Engineer: The target is a SAF domain-containing protein from Pseudonocardiaceae, possibly a single domain of it: MQLGDRESVLALARPVAVGQVLTAQDLKQVSMATDSGMDVMPASATSTVVGQPVAFSLPAGALVTRSVLGAPQIPKQGKAVAAVGLKPGQFPPDLSPGTTVAVLTTSGQGTTGTSTGSGQTSSWTAVVTGIAMRDTEQITVVSLQLSESDARALASAPSGQLSLVAIAGGGR

The starting minibinder is: MDEEELREILREMSKYFDEFKLTLEEDGAVLVLIPSPGLSSSDFWRLYRIFVEAFEDFLERRRRRRQ

The predicted pose of the binder on its target:
Amino acid sequence: MQLGDRESVLALARPVAVGQVLTAQDLKQVSMATDSGMDVMPASATSTVVGQPVAFSLPAGALVTRSVLGAPQIPKQGKAVAAVGLKPGQFPPDLSPGTTVAVLTTSGQGTTGTSTGSGQTSSWTAVVTGIAMRDTEQITVVSLQLSESDARALASAPSGQLSLVAIAGGGR
Amino acid sequence: MDEEELREILREMSKYFDEFKLTLEEDGAVLVLIPSPGLSSSDFWRLYRIFVEAFEDFLERRRRRRQ
Repeated sequence: MQLGDRESVLALARPVAVGQVLTAQDLKQVSMATDSGMDVMPASATSTVVGQPVAFSLPAGALVTRSVLGAPQIPKQGKAVAAVGLKPGQFPPDLSPGTTVAVLTTSGQGTTGTSTGSGQTSSWTAVVTGIAMRDTEQITVVSLQLSESDARALASAPSGQLSLVAIAGGGR
Repeated sequence: MDEEELREILREMSKYFDEFKLTLEEDGAVLVLIPSPGLSSSDFWRLYRIFVEAFEDFLERRRRRRQ
């Protein structure tokens, strides 16, 4: 049996910033297969979506899901927010807010043919709290929440390139 | 938005955060914000939005200058 039935669901017609209250102009309908596995909002729910703030910054074209609606979460005590400018290839193309990622830094790709052995891996765990992209920029701004100590380490690292790798959150 | 304007926004925001740090590299940029415990949620996200917009504008301008 094919699961190719299509339903009209809501997506963003333009970028929205965290905390922005959605209007009808912010929304568009798109058709998608119902087997996406995402908790997307149907087009029939437009009236319940308009007037709600978004909990994350989202790019145009992002699907509206229940998890992105609602008052934005303030960083918990001991946490910080980092905004990183990333190019294509520095992050998974299907990255979404709420995803747990490892933030990796390397000093210029291929700077040394040498692994320094073990123990100097710059890797931090963070949760994506927003994604912002403009059509005219080749750079995506990804917002991350991570511990205060990891944020300081990230900001002080002799970074050449950052990469995000989605991780399954198995570490709880 | 140019670098001087970004620095001014960061200076204004410094009084609302325990710490902030901007690191600029040839191929990347990182900004870290550590919020003060007394900042309300709505104030934090309002300031964050202003800052992210400024940061995005700065990155676009830097990319164009590298052409």

Analyst: All the structures and outcomes here come from computational prediction, with no binding measured.

Engineer: How would Asp27Glu, Val52Glu and Phe58Tyr together change the binder's engagement with the target?

Analyst: They strengthen predicted engagement, and this variant becomes the current lead. Binder loop residue 27 keeps its salt bridge to target Lys87. In the second helix, Val52 grazes target Val141, whereas the longer Glu52 brushes a patch including Ser57 and Ser143. Position 58 makes no lasting contact either way. No swap can be credited individually.

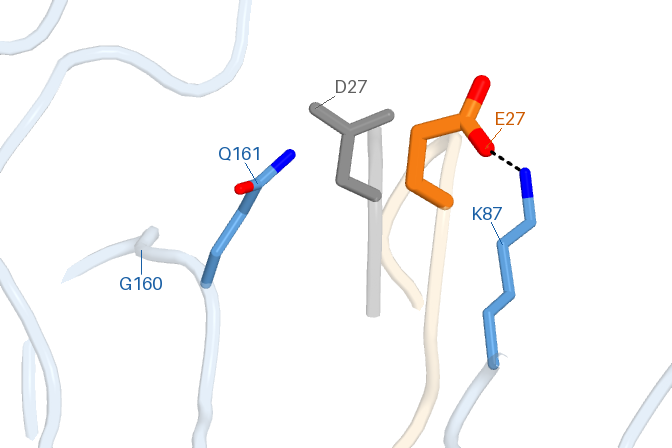
Asp27Glu near target Lys87, Gly160 and Gln161, with the old side chain gray, the new one orange and target residues blue. In every panel, a dashed line is a polar contact in that particular model; only those that persist from model to model count as bonds in the text.

Engineer: Would Glu19Val strengthen how the binder grips the target?

Analyst: No, it weakens the predicted grip. Glu19, on the binder's first strand, lies against target Arg152 and forms a salt bridge with it. Valine cannot pair with that charge, which may explain why the variant has no reliably modelled placement.

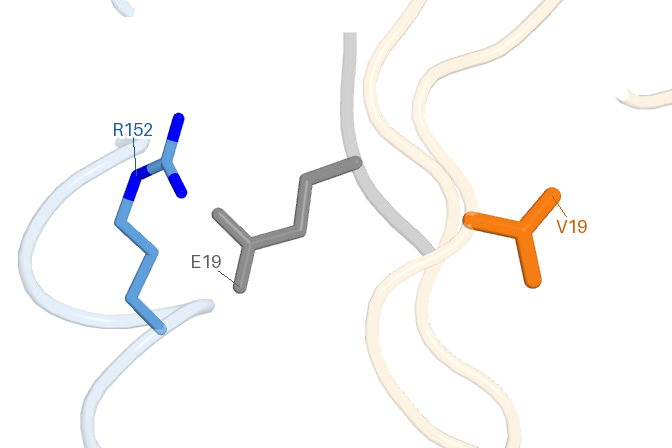
Glu19Val beside target Arg152.

Engineer: For binding, is Glu26Phe an improvement or a regression over the current lead?

Analyst: Neither; it is predicted to perform on par, so the lead stays. Neither side chain at this binder loop position holds a contact with the target. Some contacts shift elsewhere, but the ring apparently finds no surface to settle on.

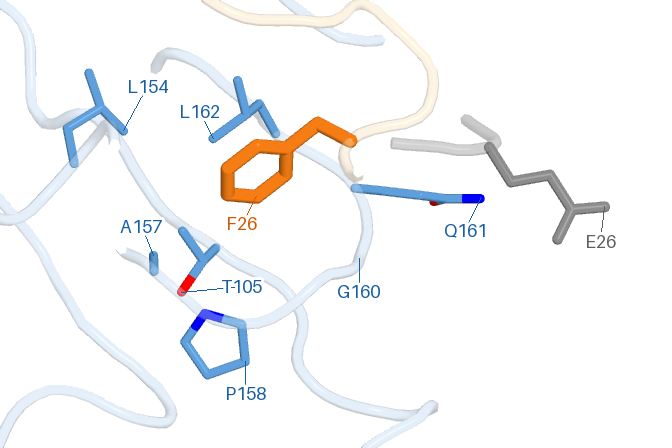
Glu26Phe near target Pro158, Gly160 and Gln161, with the old binder overlaid on the new pose.

Engineer: What would Val32Phe with Trp45Asp do to engagement?

Analyst: They weaken it sharply in the prediction, leaving no trustworthy pose. Val32, on the binder's second strand, fits against target Ala151 and Ala155. Helical Trp45 covers target Val18, Pro72, Gln73 and Ile74 and hydrogen-bonds to the Gln73 backbone. Phenylalanine may crowd the first site, and aspartate would put a charge on the largely nonpolar second. Either or both could be responsible.

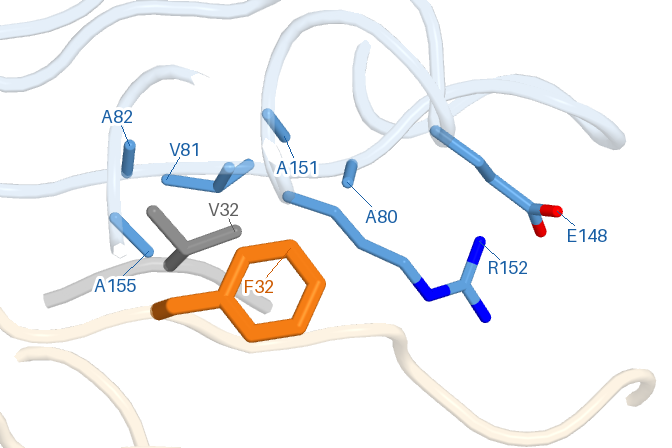
Val32Phe among target Ala82, Ala151, Arg152 and Ala155.

Engineer: Would Ser41Phe tighten the grip?

Analyst: No, predicted binding stays roughly where it was, and serine is kept. Ser41, in the binder's second helix, touches target Ile74, and phenylalanine extends that to Pro72 and Gln73. However, binder Glu27 loses its bridge to target Lys87, and binder Ala29 its backbone bond to target Gly85. The gains and losses may cancel.

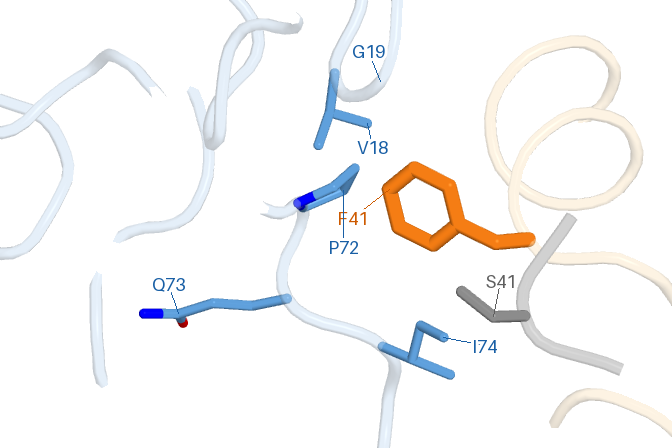
Ser41Phe beside target Pro72, Gln73 and Ile74.

Engineer: Is Glu26Arg with Glu27Asp an improvement or a regression?

Analyst: Neither; modelled binding is comparable, and the lead stands. Binder position 26 still has no stable partner, while the shorter Asp27 only skims target Lys87 instead of forming a salt bridge. That suggests the bridge from this loop is dispensable.

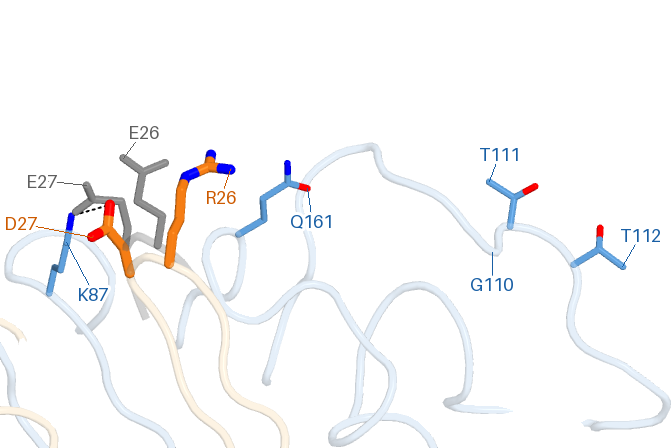
Glu27Asp and Glu26Arg, with target Lys87, Thr111 and Gln161.

Engineer: How would Glu52Thr change engagement?

Analyst: It leaves predicted engagement essentially unchanged, so Glu52 stays. Threonine trades glutamate's glancing contacts around target Ser57 and Ser143 for a faint one with Ala83. Neither binder residue is firmly engaged here, which probably explains the tolerance.

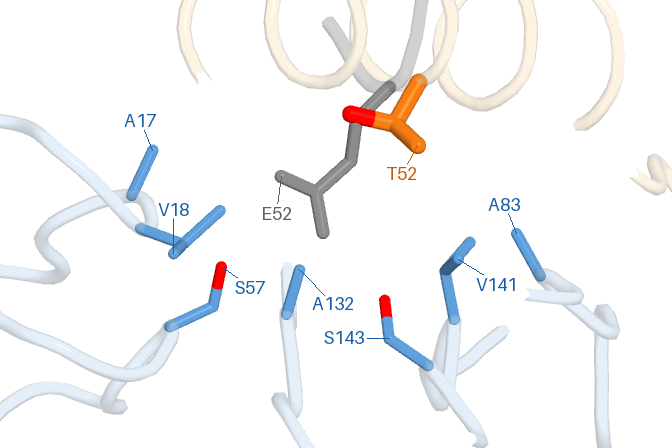
Glu52Thr near target Ser57, Ala83 and Ser143.

Engineer: Would Arg63Glu strengthen the binder's hold?

Analyst: Yes, it strengthens predicted binding and joins the lead. Arg63, late in the binder's second helix, rests against target Gln138. Glutamate instead contacts Ile139 and forms a salt bridge with Lys87, which binder Glu27 gives up. An acid plausibly suits that lysine's neighborhood better than another positive charge. Farther off, binder Ser41 gains hydrogen bonds to the backbone of target Pro72 and Ile74.

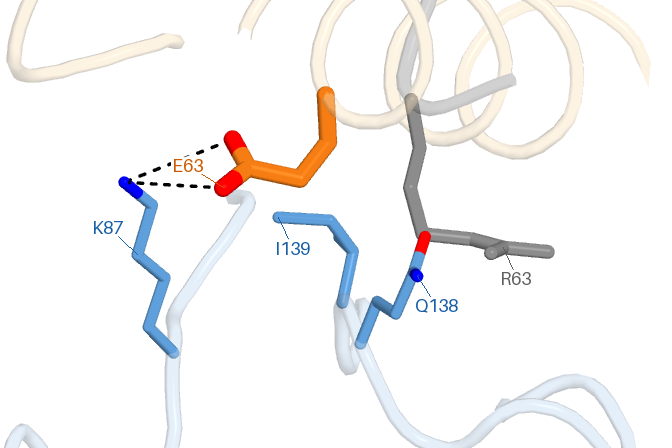
Arg63Glu with target Lys87, Gln138 and Ile139.

Engineer: Is Phe20Val a step forward or back for binding?

Analyst: A predicted step forward, and it is carried into the lead. Neither residue at this position on the binder's first strand keeps contact with the target, and binder Trp45 loses its contact with target Val81. The contacts don't explain the gain. Valine favors strands, so an effect on the binder's own fold is possible.

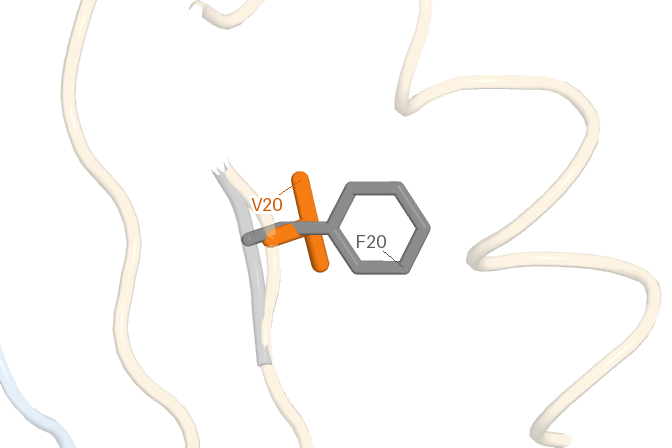
Phe20Val, with no target residue near enough to be drawn.

Engineer: How would Leu31Tyr, Leu39Tyr and Leu59Val affect engagement?

Analyst: They weaken predicted engagement and are dropped. On the binder's second strand, Tyr31 keeps the backbone bond to target Ala83 and adds contact with Ala82 and Ala83. Loop residue 39 goes from grazing target Ile74 to hydrogen-bonding with the Pro75 backbone, and helical residue 59 still meets target Ile139. But binder Thr23, Val30 and Val32 lose their links to target Ala155, Leu154 and Ala82, respectively. The added bulk may disturb how the strands sit.

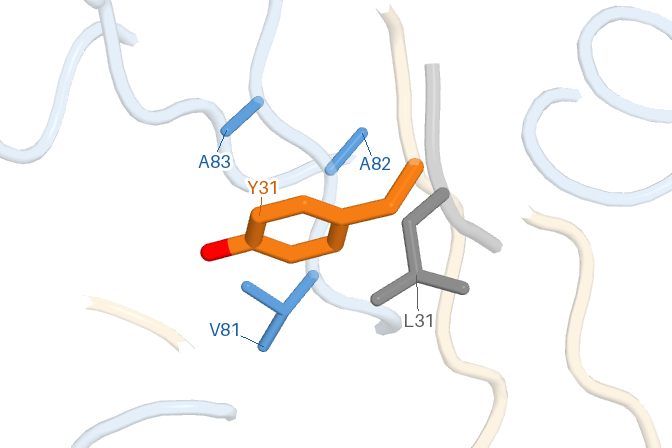
Leu31Tyr alongside target Val81, Ala82 and Ala83.

Engineer: Would Glu19Asp, Ile34Val and Ser40Lys give a firmer grip?

Analyst: No, computed binding stays about level, and the lead is unchanged. Binder Asp19 preserves the salt bridge to target Arg152. On the second strand, the smaller Val34 keeps target Glu148 but loses Arg152, while loop residue 40 only brushes target Ile74 either way. Given the Glu19Val result, charge seems to matter more than length at 19.

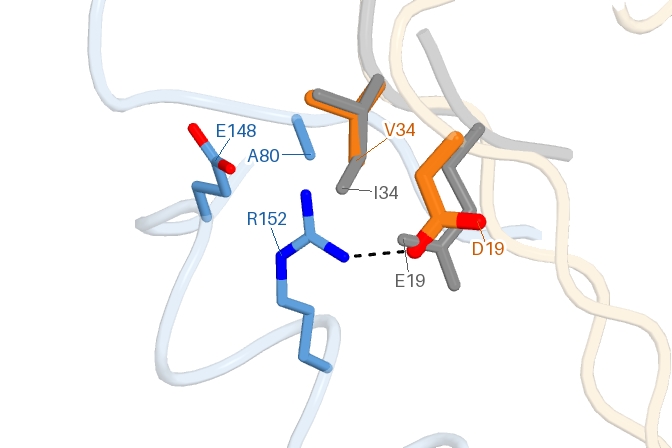
Ile34Val and Glu19Asp with target Ala80, Glu148 and Arg152.

Engineer: Is Val30Pro with Leu31Phe an improvement or a regression?

Analyst: A large predicted regression. Binder Val30 nestles against target Val84 and Leu154, which proline hardly reaches. Phe31 retains the backbone bond to target Ala83, but the one between binder Ala29 and target Gly85 disappears. Proline lacks an amide hydrogen and fits strands poorly, so it may distort the pairing, though the ring at 31 could contribute too.

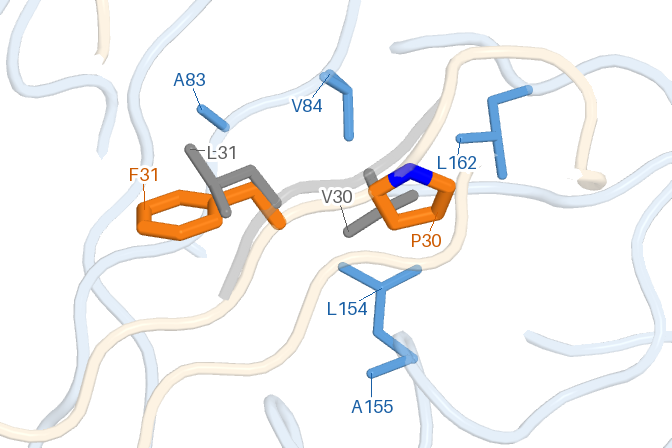
Val30Pro and Leu31Phe near target Ala83, Val84 and Leu154.

Engineer: How would Pro35Thr and Phe44Leu change engagement?

Analyst: They weaken it in the model. Thr35, on the binder's second strand, keeps proline's contact with target Pro75 and adds hydrogen bonds to the Lys79 backbone. In the helix, Phe44 spans target Ile74, Pro75 and Val81, while leucine reaches only Val81. Lost nonpolar coverage may outweigh the new bonds, but the swaps aren't separated.

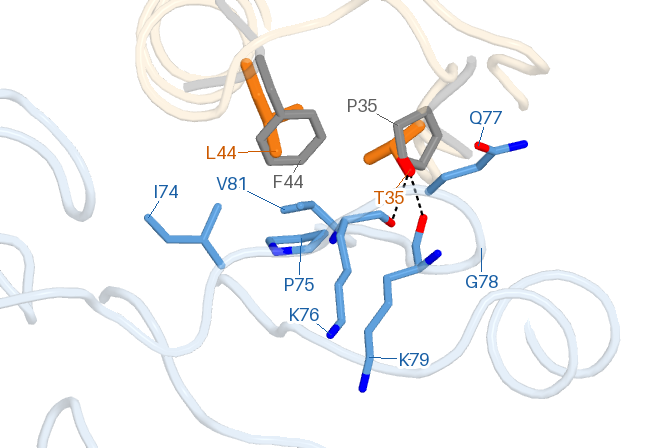
Pro35Thr and Phe44Leu with target Ile74, Pro75, Lys79 and Val81.

Engineer: Would Gly28Phe, Val32Tyr and Glu63Thr strengthen the grip?

Analyst: No, they loosen the predicted grip. In the binder loop, Phe28 reaches target Ser159, Gln161 and Leu162, where glycine has no steady partner. Tyr32 adds target Arg152 to valine's contacts, but binder Lys21 and Ile34 lose target Ala155 and Arg152, respectively. Thr63 still touches target Ile139 but surrenders the Lys87 bridge, which returns to binder Glu27. Crowding at 32 and the missing acid at 63 are both plausible causes.

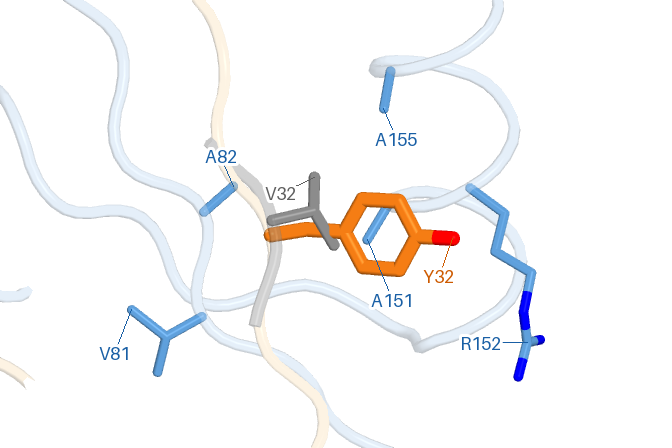
Val32Tyr near target Ala82, Ala151, Arg152 and Ala155.

Engineer: Does Ala29Pro improve on the current lead or fall behind it?

Analyst: It falls behind in predicted binding. Binder residue 29, on the second strand, keeps its backbone bond to target Gly85, and proline adds contact with that glycine. The contacts don't account for the decline, though proline's rigid ring may strain the strand.

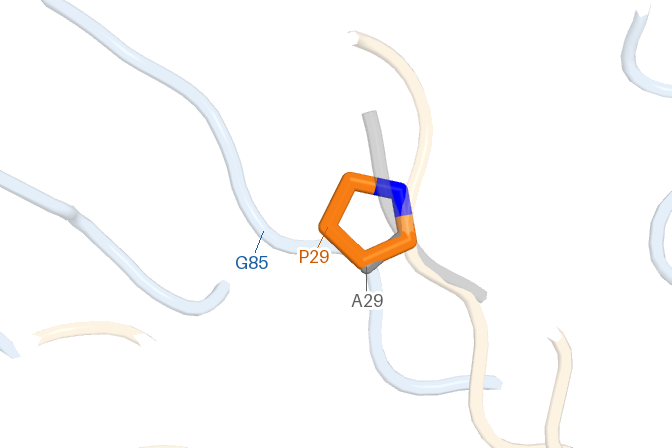
Ala29Pro beside target Gly85.

Engineer: How would Glu56Gln with Glu60Ile change engagement?

Analyst: They strengthen predicted engagement, making this variant the current lead. Both sit in the binder's second helix. Glu56 forms a salt bridge with target Arg134 and bonds to its backbone. Gln56 instead hydrogen-bonds to that arginine and to the Ala132 backbone, while still touching Val141. Ile60, like the glutamate it replaces, lies against Arg134. Glutamine's amide can donate as well as accept hydrogen bonds, and isoleucine may suit arginine's aliphatic stem, but their shares are unknown.

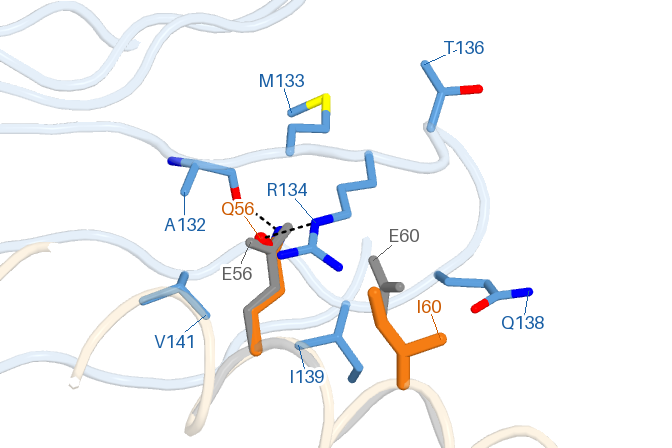
Glu56Gln and Glu60Ile with target Ala132, Arg134 and Val141.

Engineer: Which design comes out best overall?

Analyst: That last variant, carrying Phe20Val, Asp27Glu, Val52Glu, Glu56Gln, Phe58Tyr, Glu60Ile and Arg63Glu. It is predicted to bind far better than the start, with a confidently modelled interface. Its sequence is: MDEEELREILREMSKYFDEVKLTLEEEGAVLVLIPSPGLSSSDFWRLYRIFEEAFQDYLIRRERRRQ

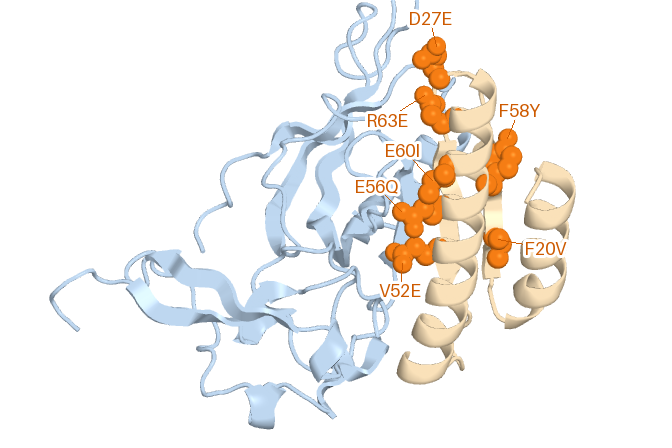
The whole final complex, with the target pale blue, the binder pale orange and side chains that differ from the start as orange spheres.

Engineer: So what does this target want from a binder?

Analyst: The predictions favor an undistorted strand, with binder Ala29, Leu31 and Leu33 pairing through their backbones with target Gly85, Ala83 and Val81. Compact nonpolar side chains suit binder positions 30 and 32, facing target Val84, Leu154, Ala151 and Ala155. Along the helix, the best design keeps aromatic Phe44 and Trp45 over the target's Pro72 to Pro75 loop, with Tyr48 and Phe55 against its strands.

The predictions also favor acids at binder 19 and 63, opposite target Arg152 and Lys87. At target Arg134, they prefer binder Gln56 and Ile60 as a pair, with binder Asp57 supplying a salt bridge in the final model. Valine is preferred at binder 20 for unclear reasons, while 26, 41 and 52 tolerate the substitutions tried.

They argue against losing the acid at 19 or placing proline at 29. With less certainty, since these swaps come in combinations, they also disfavor proline at 30, aromatic rings at 31 or 32, and smaller replacements for Phe44 or Trp45. Extra contacts alone are a poor guide, especially when the strand pairing or existing packing suffers.